Side-chain choices in a minibinder against a helix-turn-helix domain-containing protein

The surface covered by the binder had two parts: a strand with exposed backbone and arginine and histidine side chains, and a helix with hydrophobic side chains among charged ones. It belonged to a helix-turn-helix domain-containing protein from Streptosporangiaceae.

The target sequence, possibly a single domain of that protein: MKPTNRSDRVRVRRHTCECKATIYELCAAGGLLFIRRTTRGKKLEIRETERLIAPRMEELWVRLLSGEVH

The starting minibinder, of 86 residues: MKERERLLKLFKKHVKILKGFSSAKDAWAYMSKRYKYINAGTDSDGGILKVWPLEKGAKLLVNAKDDRLKSIYLVKDYYPFKFVNN

Co-folded model of the target and the binder:
Amino acid sequence: MKPTNRSDRVRVRRHTCECKATIYELCAAGGLLFIRRTTRGKKLEIRETERLIAPRMEELWVRLLSGEVH
Amino acid sequence: MKERERLLKLFKKHVKILKGFSSAKDAWAYMSKRYKYINAGTDSDGGILKVWPLEKGAKLLVNAKDDRLKSIYLVKDYYPFKFVNN
Repeated sequence: MKPTNRSDRVRVRRHTCECKATIYELCAAGGLLFIRRTTRGKKLEIRETERLIAPRMEELWVRLLSGEVH
Repeated sequence: MKERERLLKLFKKHVKILKGFSSAKDAWAYMSKRYKYINAGTDSDGGILKVWPLEKGAKLLVNAKDDRLKSIYLVKDYYPFKFVNN
């Protein structure tokens, strides 16, 4: 089934504290998940992971919160 | 192998203890009484995942919503142990 005209809409499922300079968001789009990192400084920096199935991204999210991944 | 066995025993011990609480707030309080709370993440459904370091670099993560325990993780290597509460 083809997506609707809004099938690529990104939804934030989980996030770290917005009070910090670097914020991580676990995002969903098109049935896949990815992590978006936003770093505030002299310039706004945004990085995203590959989009993967939910079990793989949940593992990465847990490792991120534990400090095992940056 | 010995490290993985040690981590699994540590994980199972905490899962058993934490499952014994009827209130997730009490489970989180138990962890904070013994270990230093260091981090949290927020779920869009209102759930919260809290993090405590254990001995030898392991981390325990406890997810709860509406005062009910959802899941528990232990991480040391790059792959976590996971328990899901029904």

The binder's first strand and the following loop hydrogen-bonded to the backbone of target Arg13 and His15, while its other strands lay against the target helix around Val62 and Leu65. Every structure and outcome described here was computed, and none was measured. Each design was made from the running best and compared with it.

1. The predicted effect of T42Y on binding was strongly favorable. In the binder's first strand, Thr42 had rested against target His15 and shared a backbone hydrogen bond with it. Tyrosine kept both interactions and also reached target Thr16 and Cys17. The broader cover of its ring probably outweighed the loss of a hydrogen bond from binder Tyr73 and a salt bridge from binder Lys82, both to target Glu58. This design became the running best.

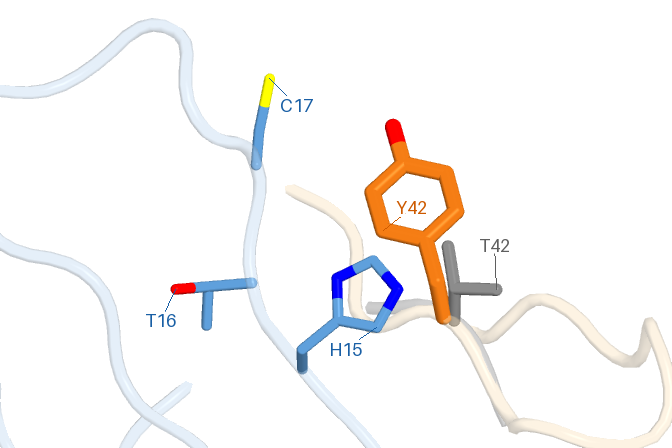
T42Y, with the old side chain in gray, the new one in orange, and target His15, Thr16 and Cys17 in blue. These views use one predicted model apiece and draw its polar contacts as dashes; some don't hold up in repeat predictions, and the text doesn't count them.

2. I'd call N39Q with V75A a heavy loser for predicted binding. Binder Asn39, in the first strand, had hydrogen-bonded to the backbone of target Leu65, and Val75, in the fourth, had also met the target. The variant could not be placed reliably, so its contacts were unknown. A longer amide may have spoiled the hydrogen bond, or alanine may have left a gap.

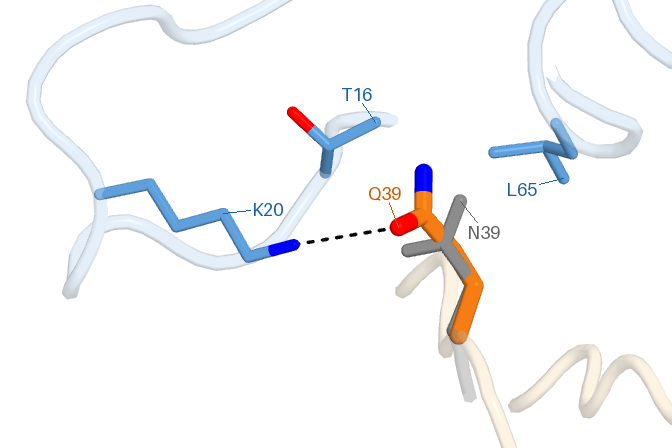
N39Q beside target Thr16, Lys20 and Leu65.

3. In this binder, L49F with Y78A sharply reduced modelled binding. Leu49, in the second strand, had touched target Leu65, and phenylalanine added target His15, Thr16 and Trp61. Binder Ala40 gained a backbone hydrogen bond to target Cys17, and binder Leu61 reached target Leu65. However, binder Tyr42 lost target Thr16 and Cys17, and alanine at loop position 78 gave up the contact with target Arg63. New contacts thus did not ensure a better design, though neither substitution could be blamed alone.

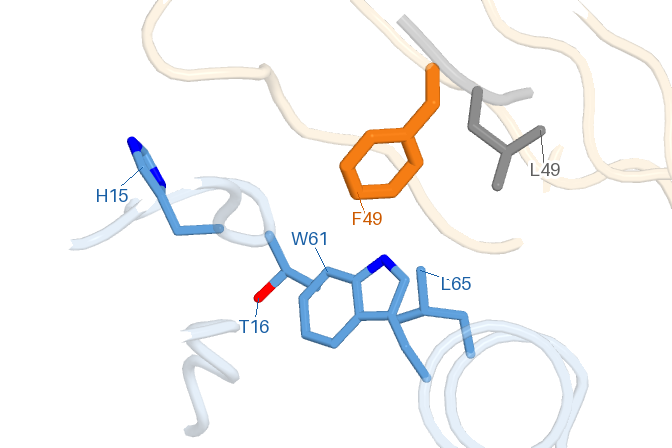
L49F among target His15, Thr16, Trp61 and Leu65.

4. Predicted affinity after D77N stood about level with that of the running best. Asp77, in a binder loop, had only grazed target Arg63 and Glu68, and asparagine grazed Glu68 alone. The charge apparently mattered little at this edge, and aspartate stayed.

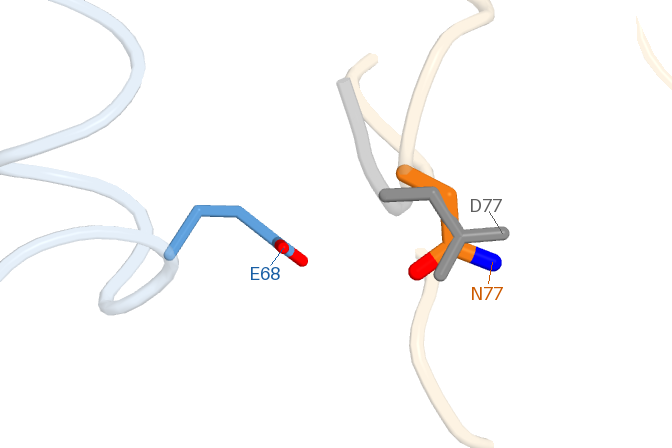
D77N near target Glu68.

5. The effect of L49M on computed binding was favorable. Like leucine, methionine lay against target Leu65 from the second strand, and binder Leu61 now joined it there. The flexible, unbranched chain may have let these hydrophobic groups settle together more closely. L49M was carried forward with T42Y.

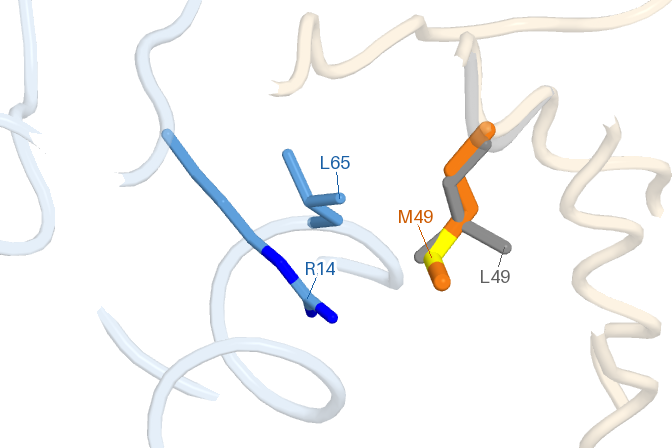
L49M with target Arg14 and Leu65.

6. I'd call V51F with Y78Q a predicted loser by a wide margin. Binder Val51, in the second strand, had sat against target Leu65, while binder Tyr78 by now only brushed target Arg63. No trustworthy arrangement of the complex emerged. Crowding by the phenyl ring was a plausible cause, but it was not tested apart from the glutamine.

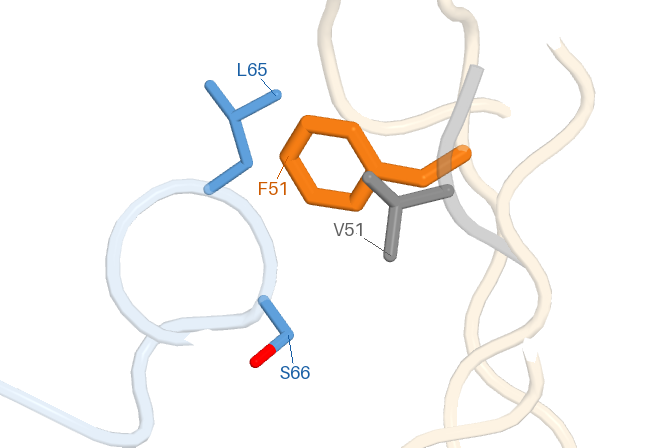
V51F next to target Leu65 and Ser66.

7. In this binder, Y78K with P80L boosted predicted binding. Lys78 hydrogen-bonded through its backbone to target Arg63, which tyrosine had only brushed, and Leu80 in the fifth strand kept proline's contact with target Glu59. Arg63 also gained a contact with binder Val75 and a hydrogen bond to the backbone of binder Asp77. The loop perhaps fitted better around the arginine, although the credit could not be divided. Both substitutions entered the running best.

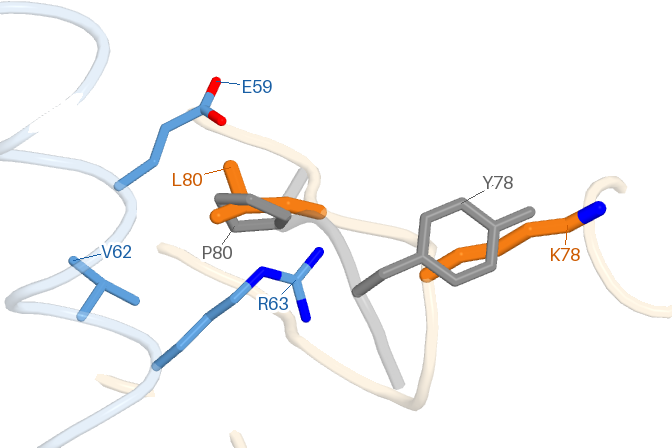
P80L and Y78K with target Glu59, Val62 and Arg63.

8. Expected affinity after M49Q with K59L stood far below that of the running best. Binder Gln49 still touched target Leu65 and added a hydrogen bond to target Trp61. In the third strand, Leu59 met target Ser66 as lysine had. The contacts did not explain the fall, though burying a polar amide beside a leucine may have cost more than the hydrogen bond repaid.

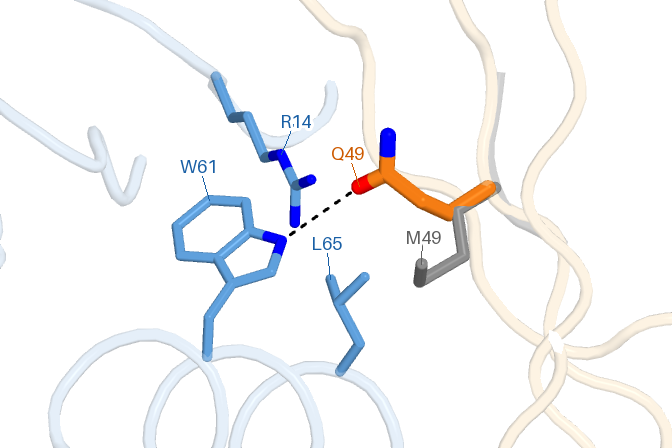
M49Q among target Arg14, Trp61 and Leu65.

9. The modelled effect of N39L with L61I on binding was severely detrimental. Binder Leu39 touched target Leu65 but could not make asparagine's hydrogen bond to its backbone. In the third strand, Ile61 kept target Val62 and lost Leu65. Binder Val75 also lost target Arg63, while binder Lys59 gained a hydrogen bond to the backbone of target Ser66. Either substitution could have loosened the fit around Leu65.

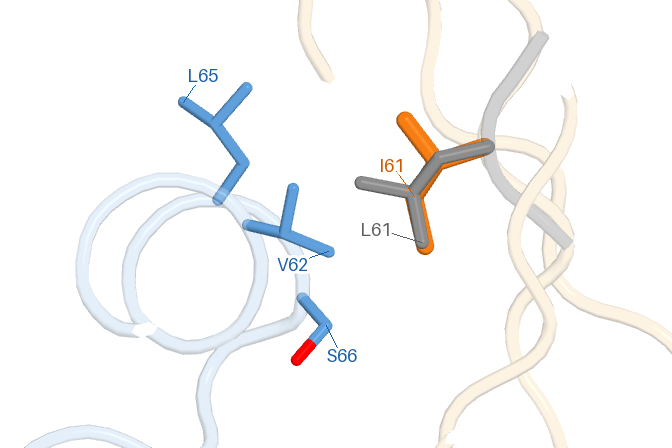
L61I facing target Val62, Leu65 and Ser66.

10. I'd call D77R neutral for predicted binding. This binder loop position now hydrogen-bonded to target Arg63 and Glu68 through its backbone, and arginine did likewise. It removed a negative charge near Glu68, and binder Leu80 reached Arg63, but binder Leu61 and Val75 lost target Leu65 and Arg63, respectively. The substitution was not kept.

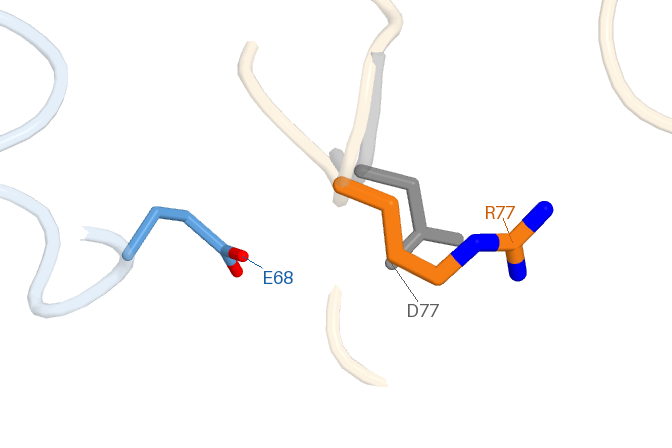
D77R near target Glu68.

11. In this binder, A40L did not appreciably alter computed binding. Ala40, in the first strand, had lain at the fringe of target Thr16, Cys17 and Leu65. Leucine merely skimmed Thr16 and Leu65, so its extra hydrophobic surface seemingly found little to cover.

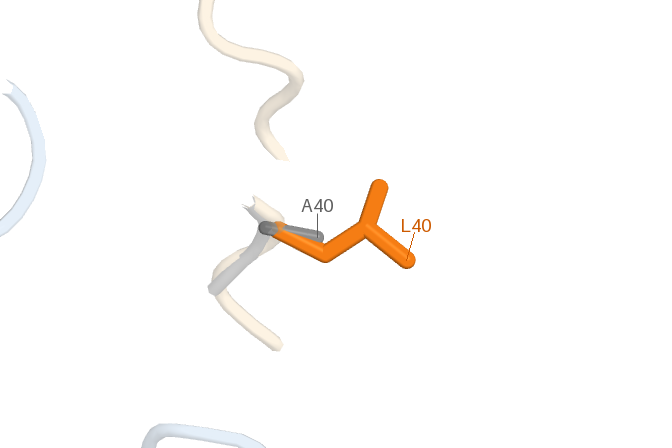
A40L, with no target residue close enough to be drawn.

12. Modelled affinity after A40F stood roughly level with that of the running best. Unlike alanine, the ring made steady contact with target Cys17, but binder Tyr42 lost target Thr16 and Cys17. The two aromatic side chains may have competed for one patch, and alanine stayed.

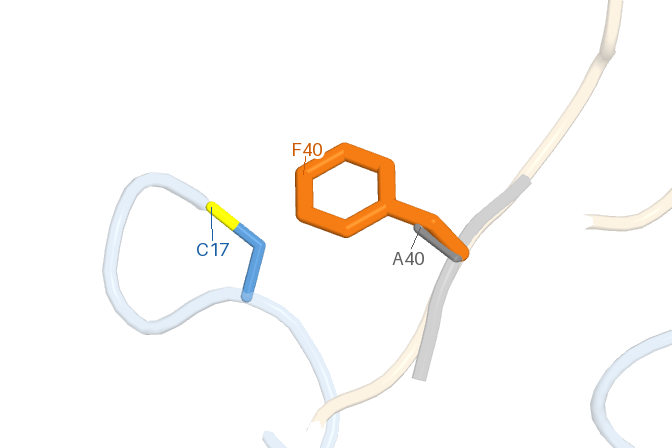
A40F beside target Cys17.

13. The predicted effect of D77T on binding was neutral. Threonine dropped the charge and preserved the loop's backbone hydrogen bonds to target Arg63 and Glu68. Binder Leu80 gained target Arg63 while binder Leu61 lost target Leu65, apparently an even trade.

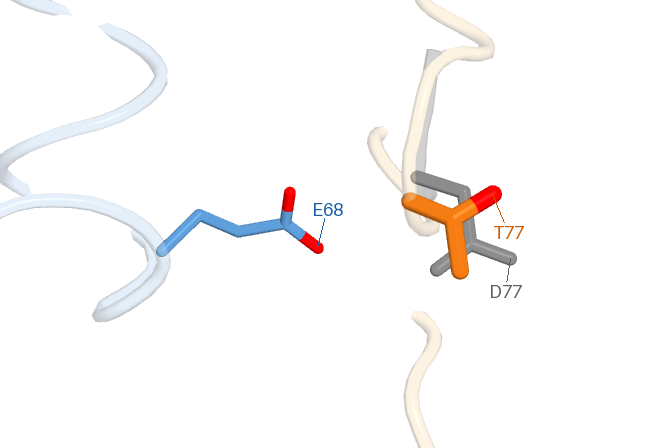
D77T near target Glu68.

14. I'd call L80R a loser for computed binding. From the fifth strand, arginine lay against target Glu59 as leucine had, but formed no salt bridge with it, and binder Val75 lost target Arg63. A positive charge near Arg63 may have unsettled that part of the interface.

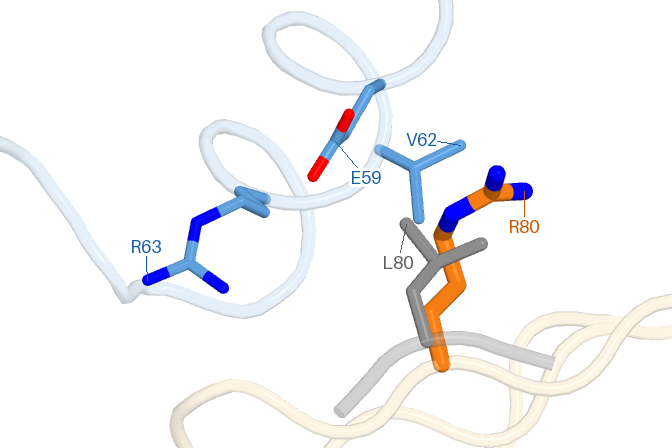
L80R with target Glu59, Val62 and Arg63.

15. In this binder, D43H reduced predicted binding. Asp43, in the first strand, had both rested against target Arg14 and formed a salt bridge with it. Histidine kept the contact without the bridge. Since no other contact changed, the lost charge pairing was the likely cause.

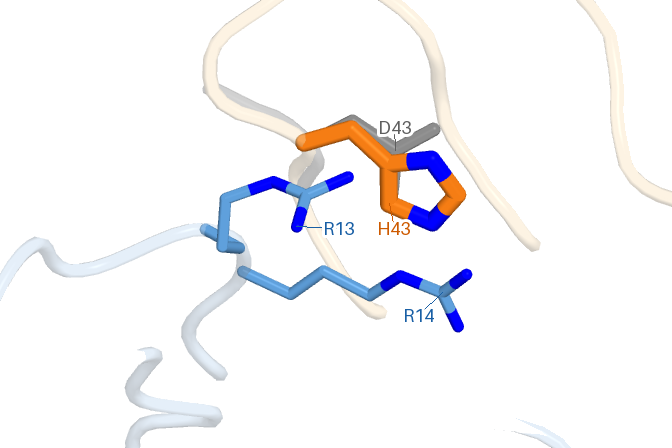
D43H beside target Arg13 and Arg14.

16. Computed affinity after D43L with V75I stood far below that of the running best. Binder Leu43 likewise touched target Arg14 without a salt bridge. Binder Ile75 extended valine's contact with target Arg63 to Val62 and Glu68, while binder Leu61 lost target Leu65. The missing bridge probably contributed, but isoleucine's share remained unknown.

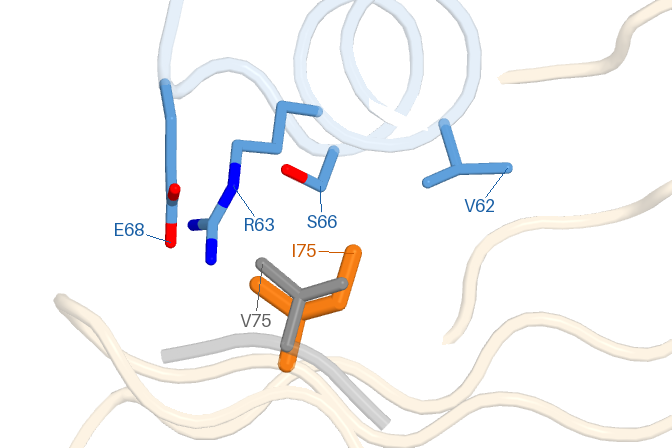
V75I among target Val62, Arg63, Ser66 and Glu68.

17. The effect of D77E on modelled binding was neutral. Glutamate kept the loop's backbone hydrogen bond to target Arg63 but not that to Glu68, and binder Leu80 replaced Val75 against Arg63. As with the other substitutions here, an interaction made through the backbone seemed to leave the side chain free to vary.

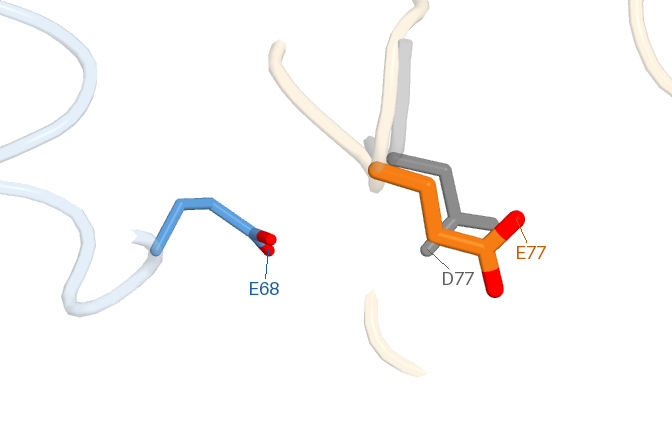
D77E near target Glu68.

The best overall was design 7, which carried T42Y, L49M, Y78K and P80L. Its predicted binding ranked far above that of the start, and its interface was modelled with confidence.

Its sequence: MKERERLLKLFKKHVKILKGFSSAKDAWAYMSKRYKYINAGYDSDGGIMKVWPLEKGAKLLVNAKDDRLKSIYLVKDKYLFKFVNN

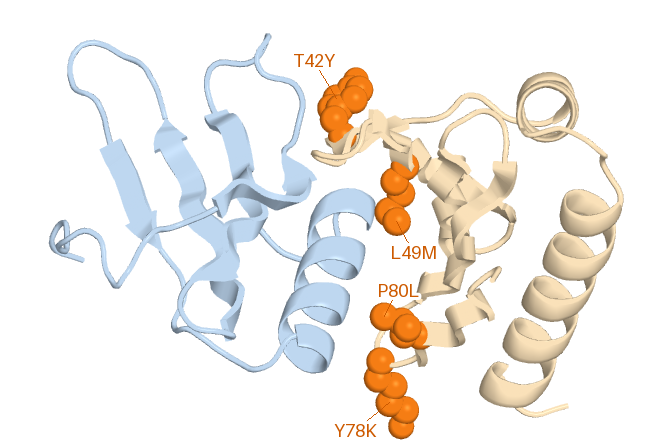
The whole final complex, with the target in pale blue, the binder in pale orange, and side chains that differ from the start as orange spheres.

Along the target strand, the predictions favored backbone pairing by binder residues 42 and 44, a tyrosine at 42 to cover target His15 through Cys17, and an aspartate at 43 to pair with target Arg14. Against the helix, they favored aliphatic side chains, binder Met49, Val51 and Leu61, around target Leu65, with binder Asn39 bonding to its backbone. Binder Tyr73 covered target Val62 and binder Lys59 met target Ser66. Binder Lys78 and Leu80 were favored as a pair, with Val75 and the loop backbone engaging target Arg63.

The predictions argued against losing the acid at binder position 43 or placing arginine at 80. Aromatic rings at 49 or 51, glutamine at 49 and replacements for Asn39 also looked best avoided, though each was seen only alongside a second substitution. Binder positions 40 and 77 tolerated every side chain tried and rewarded none.